# Side-chain swaps at a nanobody interface with a DUF4180 protein

The surface covered by the nanobody on its target, a DUF4180 domain-containing protein from Bacteroidota, was mostly helical. It mixed acidic, aliphatic and aromatic side chains and was bordered by the N-terminal strand.

Target sequence: MRIETHRIGQAKVAEIQAEGLVLTSVEDGLSLLGDLYYQGFDKIILHEENIAPEFFDLKTKLAGEVLQKFVQYRMPLAVVGDFSKYTSKSLRDFIYECNQGRQVNFVQELSSALKDL

Starting nanobody: QVQLVETGGGLVQPGGSLRLSCTASGFTIILYNMRWVRQAPGKGLEWLSGIIGPMGLITYADSVKGRFTISRDNAKNTLYLQMNSLQPDDTAVYFCAAKPLLLITSSGTVTGPWYWGQGTQVTVSS

The two are predicted to dock like this:
């Protein structure tokens, strides 16, 4: 796993880069949150390919539990990937609702994750 | 040298309680991601709970949520696991493990290994 640091104005943004899964459990999500928060990062970017498929199955509650902590500790999270492939109405509604705010966003391109949001 | 020593295991009746301790030396636990893991006879490792870095974010496995409580005393450099309502299927060797927080430097990302204690036996039997 490698962390690419992006500096956008005064903000320090961490992009997670890996060959495999990085987020497979609530503990994985909280480890990233805690480690990067402590080191002064203002936002975290994950790629969909580095997230366990169970995250995108809302019945597992993995997404809910992880994202609740990111919101609680005010650490913005962006997930970069192709979300058009998901057909579940509950997941599409969840992504839509997240994207109405600035705390958790699902975007198609890294450039969208690096904007002022 | 990094060292973790678990204590507090033993024999307890079903419904009973135990408090496990894990004393660290060679590092400061507040700067580490700390966890409890168990291995039941003939089974693989099962992650139970963790306290994450200086922020102290706490997580639990669903199998122990509500019965087990993780905590730490940074002044004593000690991690705890309070186990309540113990049942025979909680019988296992309980391990403490520690991993340094991820470091991002100008030359790249530095990760440390997980360090493990030797474990302490917990047996729940009438």
């Amino acid at each position: 796993m490698r962390i690419e640091t992006h500096r956008i104005g005064q903000a320090k943004v961490a992009e997670i880069q890996a060959e495999g899964l990085v987020l497979t459990s609530v503990e994985d999500g909280l480890s990233l949150l805690g480690d990067l928060y402590y080191q002064g990062f203002d936002k975290i970017i994950l790629h969909e390919e580095n997230i366990a498929p169970e995250f995108f199955d809302l019945k597992t509650k993995l997404a809910g539990e992880v994202l609740q902590k990111f919101v609680q500790y005010r650490m913005p999270l962006a997930v970069v990937g192709d979300f058009s492939k998901y057909t579940s109405k509950s997941l599409r509604d969840f992504i839509y609702e997240c994207n109405q705010g600035r705390q958790v966003n699902f975007v198609q391109e890294l450039s969208s994750a690096l904007k002022d949001l | 040298q990094v060292q973790l020593v678990e204590t507090g295991g033993g024999l307890v009746q079903p419904g009973g309680s135990l408090r496990l301790s894990c004393t660290a030396s060679g590092f400061t636990i507040i700067l580490y991601n700390m966890r409890w893991v168990r291995q039941a006879p003939g089974k693989g490792l099962e992650w139970l709970s963790g306290i994450i870095g200086p922020m102290g974010l706490i997580t639990y496995a669903d199998s122990v949520k509500g019965r087990f409580t993780i905590s730490r005393d940074n002044a004593k450099n000690t991690l705890y696991l309070q186990m309540n309502s113990l049942q025979p299927d909680d019988t296992a060797v309980y391990f403490c493990a520690a991993k340094p927080l991820l470091l991002i430097t100008s030359s790249g990302t530095v990760t440390g290994p997980w360090y493990w204690g030797q474990g302490t036996q917990v047996t729940v039997s009438s």

All structures and binding outcomes were computational estimates, and none was measured. Each mutant was built on and compared with the baseline, the best design up to that point. Swaps were all in the binder, which was numbered sequentially rather than by an antibody scheme.

## CDR3 at the target's strand and helix

Carrying the swap of isoleucine 104 to valine, the binder was predicted to attach far more firmly. The starting design had no reliable placement on the target, whereas Val104 rested against target Ile3 and Phe41 and made a backbone hydrogen bond to Gln39. Valine is one carbon smaller, which may have suited a hydrophobic site with little room. This mutant became the baseline.

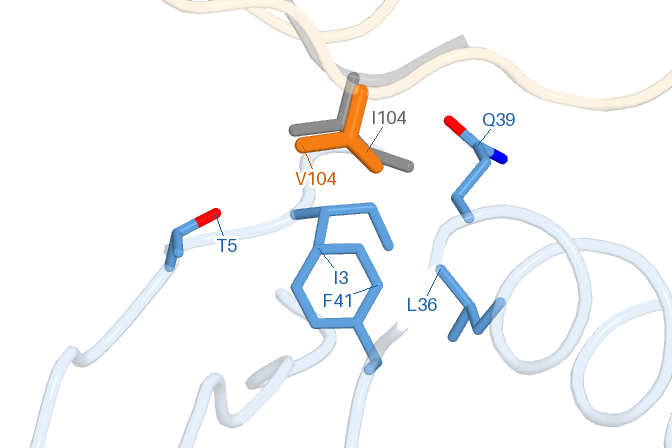
Isoleucine 104 to valine near target Ile3, Gln39 and Phe41, with the old side chain in gray, the new one in orange and target residues in blue. These views use one predicted model apiece and draw its polar contacts as dashes; the description keeps to bonds found in a majority of the models.

Swapping valine 104 to leucine and threonine 109 to glutamine made predicted binding far weaker. Baseline Thr109 had packed against target Ile3 and hydrogen-bonded to its backbone, with Val104 also meeting Ile3. The mutant could not be placed reliably, and either longer side chain might have crowded this region.

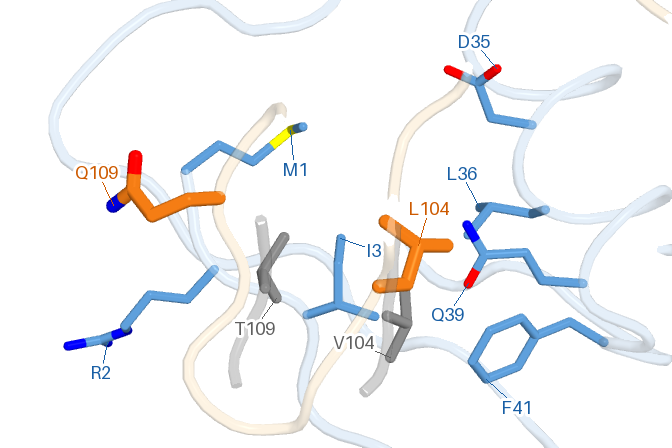
Valine 104 to leucine and threonine 109 to glutamine, with target Ile3, Gln39 and Phe41.

Computed against the baseline, leucine 101 to isoleucine was positive for binding. Leucine had only grazed target Asp35, Tyr38 and Gln39. Isoleucine packed against Asp35 and Tyr38, and binder Leu31 also came to rest on that tyrosine. Branching nearer the backbone probably fitted this helix face better, and the swap was kept.

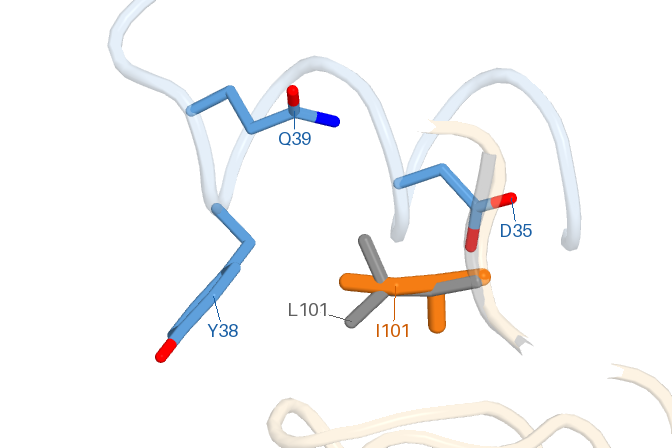
Leucine 101 to isoleucine, with target Asp35, Tyr38 and Gln39.

The mutant combining isoleucine 101 to arginine with leucine 103 to isoleucine behaved as a compromised binder in the model. Arg101 retained packing with target Tyr38 but not Asp35, while position 103 still only brushed target Gln39. Binder Leu31 and Leu57 also lost their respective contacts with target Tyr38 and Leu30, so reduced packing was a plausible cause.

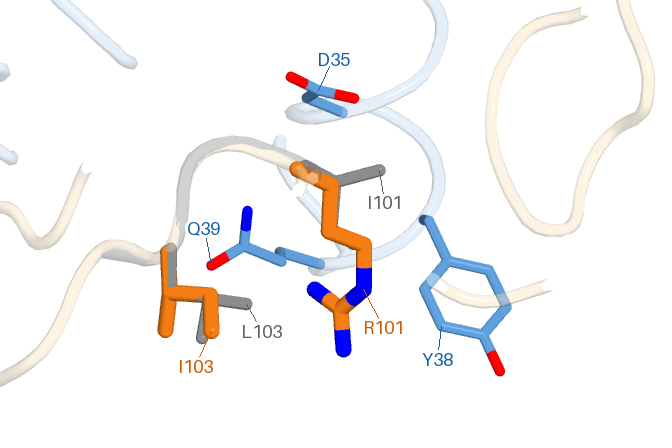
Isoleucine 101 to arginine and leucine 103 to isoleucine, with target Asp35, Tyr38 and Gln39.

For isoleucine 101 to leucine with leucine 102 to histidine, the computed verdict was a large loss. Leu101 still met target Asp35 and Tyr38. His102 kept the backbone hydrogen bonds to target Asp35 and Gln39 and added a hydrogen bond to Asp35, but packed only against Met1, giving up packing with Ile3 and Asp35. The polar gain may not have repaid that loss, although the return to leucine at 101 probably contributed too.

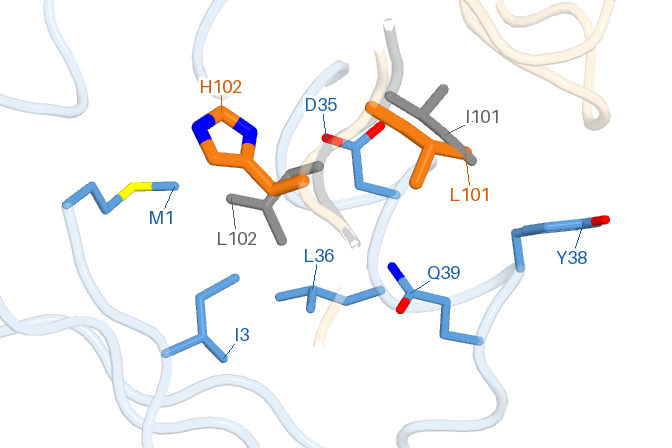
Isoleucine 101 to leucine and leucine 102 to histidine, with target Met1, Ile3, Asp35 and Tyr38.

## CDR1 and CDR2 along the helical face

In the mutant with arginine 35 to glycine and proline 54 to glycine, predicted binding was greatly diminished, and no dependable binding mode emerged. Binder Arg35 had formed a salt bridge with target Glu27, and Pro54 had leaned on target Tyr38. The glycines removed both side chains and may also have loosened the loops.

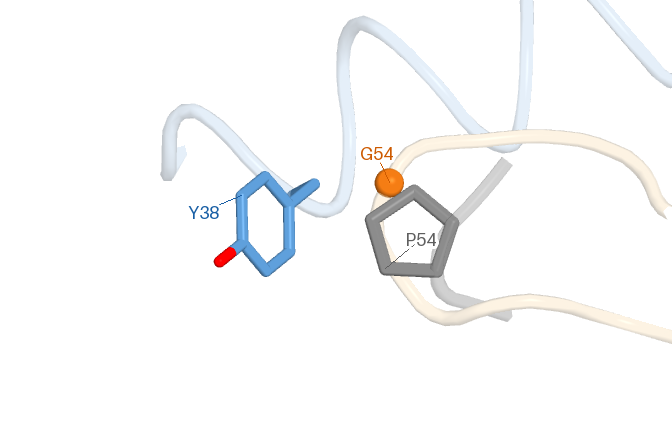
Proline 54 to glycine, with target Tyr38.

With isoleucine 52 to threonine and leucine 103 to arginine, the binder was expected to hold the target more firmly. Ile52 had met target Leu30 and Ser31, whereas Thr52 met only Leu30. Arg103, like the leucine before it, scarcely reached target Gln39. These contacts did not explain the gain, and neither swap could be credited alone. Both entered the baseline.

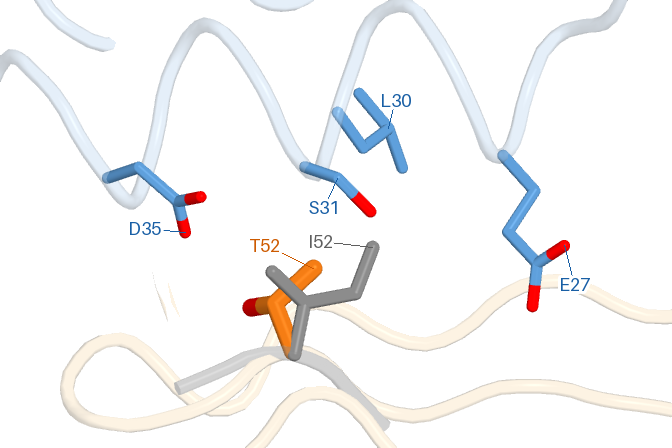
Isoleucine 52 to threonine, with target Glu27, Leu30, Ser31 and Asp35.

Swapping asparagine 33 to tyrosine made modelled binding much weaker. Asn33 had hydrogen-bonded to target Asp35, whereas the tyrosine packed against target Glu27 and hydrogen-bonded there instead. Binder Leu31 also parted from target Tyr38. The ring was probably too large to serve where the short amide had, and may have displaced CDR1.

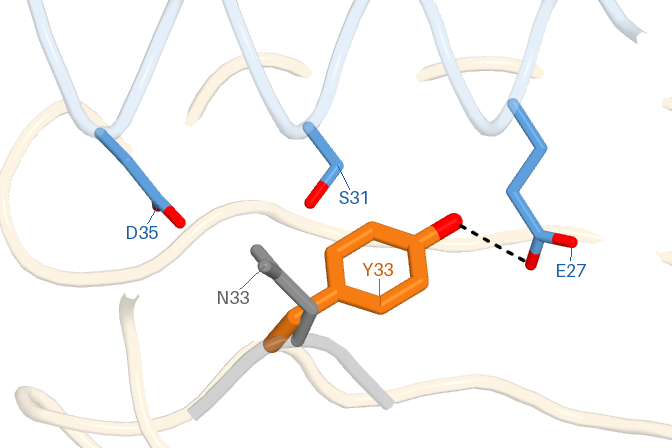
Asparagine 33 to tyrosine, with target Glu27, Ser31 and Asp35.

Relative to the baseline, isoleucine 58 to lysine was computed to be about flat for binding. Both side chains made only glancing contact with target Leu30, suggesting a peripheral position with room for a charge. The swap was not carried forward.

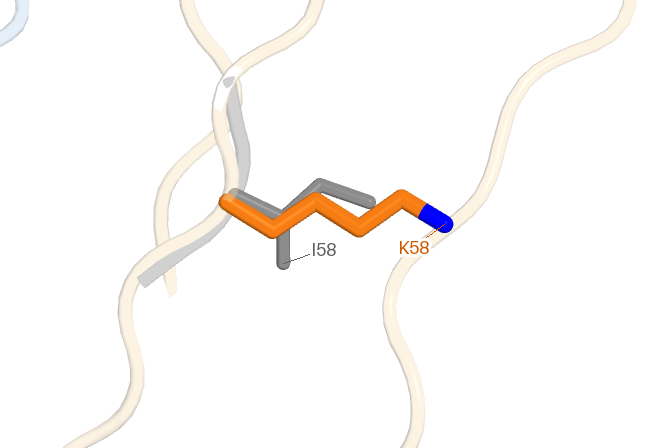
Isoleucine 58 to lysine, with no target residue near enough to be drawn.

## Contacts across the loops

The mutant with isoleucine 101 to arginine alone behaved as a poorer binder in the prediction. Arg101 stayed against target Tyr38 but lost the packing with Asp35 and formed no salt bridge in exchange. Binder Leu31 left target Tyr38, and binder Leu102 lost its backbone hydrogen bond to Gln39 while gaining packing with target Ile3 and Leu36. A compact shape seemed more useful here than a complementary charge.

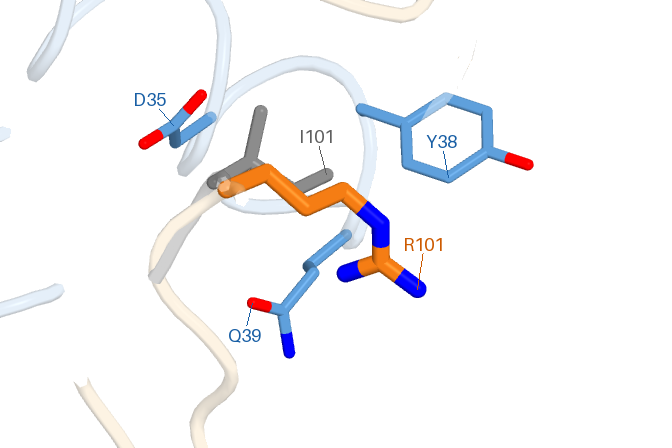
Isoleucine 101 to arginine, with target Asp35, Tyr38 and Gln39.

For threonine 109 to methionine, the predicted verdict was a large loss. Methionine spread across target Met1, Arg2 and Ile3 but lacked the threonine's hydrogen bond to the Ile3 backbone. That bond probably held CDR3 against the strand in a way that broader, flexible packing could not.

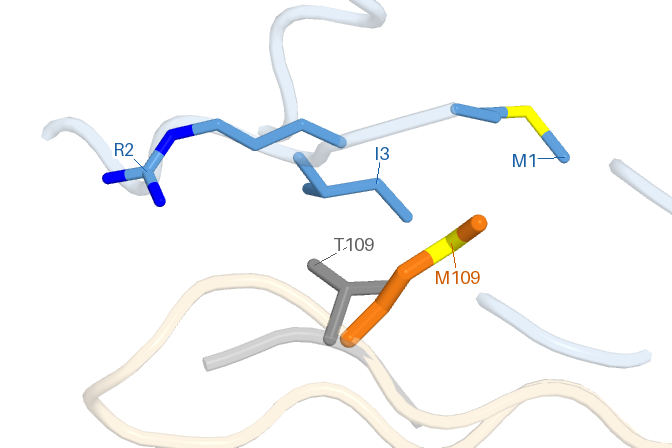
Threonine 109 to methionine, with target Met1, Arg2 and Ile3.

In the mutant with threonine 59 to lysine and isoleucine 101 to lysine, computed binding was sharply diminished. Lys59 kept its contact with target Val26 and gained a salt bridge to Glu65, but left Leu30. Lys101, like arginine, retained target Tyr38 and lost Asp35, while binder Leu102 gained contacts with target Ile3 and Leu36. The lost helix packing apparently outweighed these additions, though the two swaps were not separated.

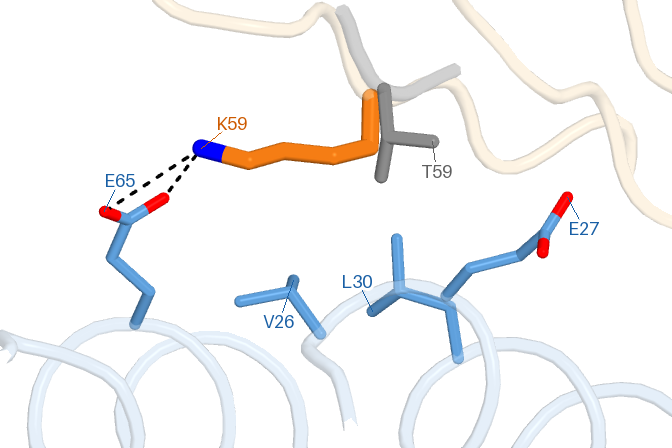
Threonine 59 to lysine, with target Val26, Leu30 and Glu65.

Carrying proline 54 to valine and leucine 57 to glutamate, the binder was predicted to attach far less firmly, and its placement became uncertain. Pro54 had rested on target Tyr38, and Leu57 among target Leu30, Leu33 and Tyr73. Burying a carboxylate in that hydrophobic patch would probably be costly, but a contribution from the valine could not be excluded.

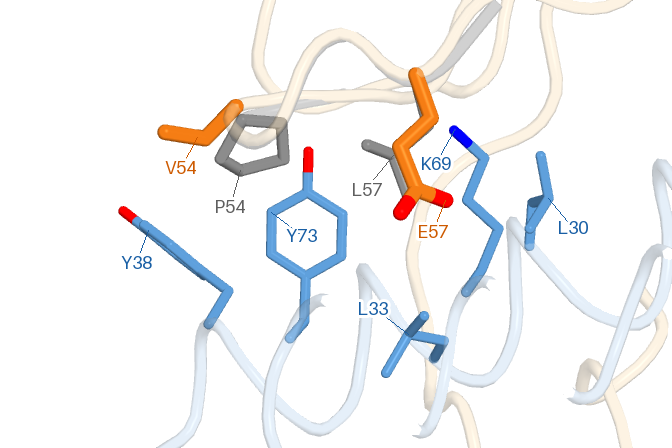
Proline 54 to valine and leucine 57 to glutamate, laid onto the earlier design's pose, with target Leu30, Leu33, Tyr38 and Tyr73.

Together, asparagine 33 to phenylalanine and threonine 59 to isoleucine made predicted binding far weaker. Phe33 packed against target Glu27 and Ser31 in place of the hydrogen bond to Asp35, and binder Leu31 again left target Tyr38. Ile59 retained target Val26 and Leu30 and added Glu27. The resemblance to the tyrosine mutant suggested trouble with a ring at 33, while the effect of Ile59 remained unresolved.

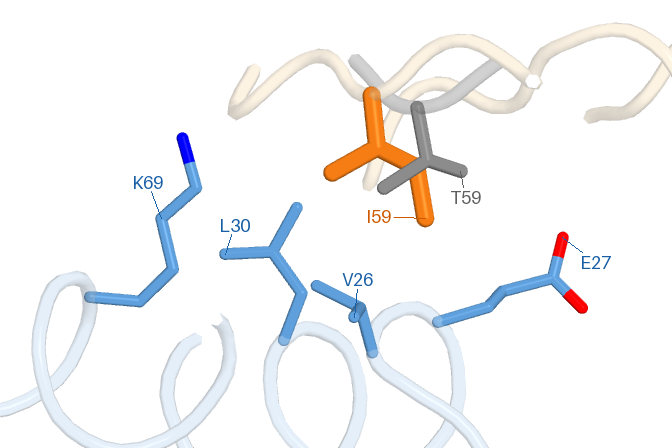
Threonine 59 to isoleucine, with target Val26, Glu27 and Leu30.

Computed against the baseline, valine 104 to proline was strongly negative for binding. Proline still met target Ile3 and Phe41, and binder Leu102 gained packing with target Met1 and Ile3, but the backbone hydrogen bond from 104 to target Gln39 disappeared. Proline has no amide hydrogen to donate and restricts the backbone, either of which could have explained the loss.

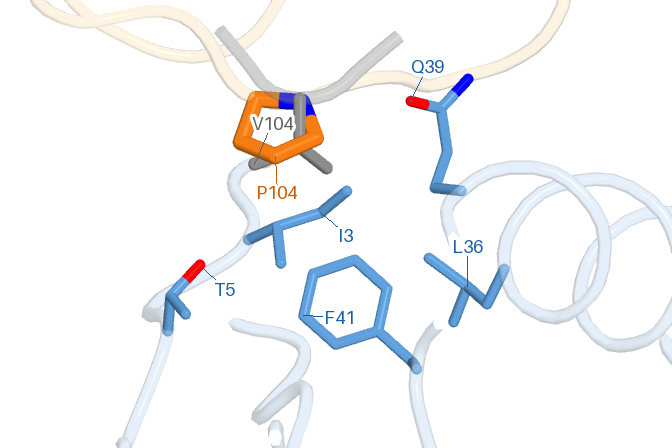
Valine 104 to proline, with target Ile3, Gln39 and Phe41.

The mutant pairing proline 54 to leucine with valine 104 to proline was modelled as a compromised binder. Pro104 again lacked the bond to target Gln39, while binder Leu102 gained target Met1 and Ile3. On target Tyr38, Leu54 kept the proline's contact and binder Met55 joined it, but binder Leu31 and Ile101 withdrew. The decline was milder than with Pro104 alone, so Leu54 may have partly compensated in this setting.

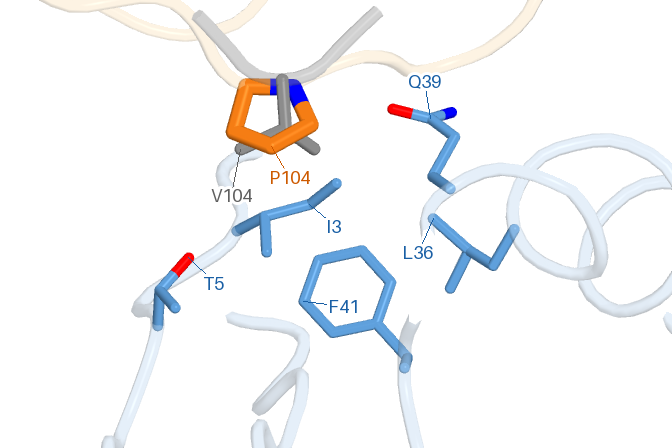
Valine 104 to proline in the double mutant, with target Ile3, Gln39 and Phe41.

## The whole interface

The best design carried isoleucine 52 to threonine, leucine 101 to isoleucine, leucine 103 to arginine and isoleucine 104 to valine. Its interface was modelled with confidence, and its predicted binding was far better than that of the start.

Final nanobody: QVQLVETGGGLVQPGGSLRLSCTASGFTIILYNMRWVRQAPGKGLEWLSGITGPMGLITYADSVKGRFTISRDNAKNTLYLQMNSLQPDDTAVYFCAAKPILRVTSSGTVTGPWYWGQGTQVTVSS

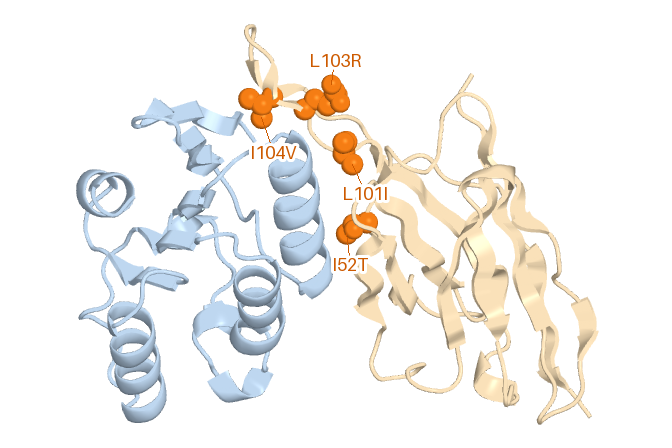
The final complex, with the target in pale blue, the binder in pale orange and side chains differing from the start as orange spheres.

In CDR3, the predictions favored compact side chains and intact hydrogen bonds involving the backbone. Val104 fitted target Ile3 and Phe41 while bonding to Gln39, and Ile101 covered target Asp35 and Tyr38. Leu102 bonded through its backbone to target Asp35 and Gln39, and Thr109 to the backbone of target Ile3.

Along the helical face, they favored a short polar residue at binder 33 facing target Asp35, with binder Arg35 and framework Trp47 engaging target Glu27. Nonpolar binder residues covered the hydrophobic surface: Leu31 and Pro54 on target Tyr38, Met55 on Gly34, Tyr37 and Tyr73, and Leu57 on Leu30, Leu33 and Tyr73. Binder Thr52 and Thr59 met target Leu30, and framework Lys65 paired with target Glu65.

Positive charge was tolerated at the peripheral binder positions 58 and 103. The predictions disfavored aromatic rings at 33, long basic residues at 101, isoleucine or proline at 104 and methionine at 109, and, from paired swaps only, glutamate at 57 and histidine at 102. Extra packing generally did not make up for the loss of a well-placed hydrogen bond.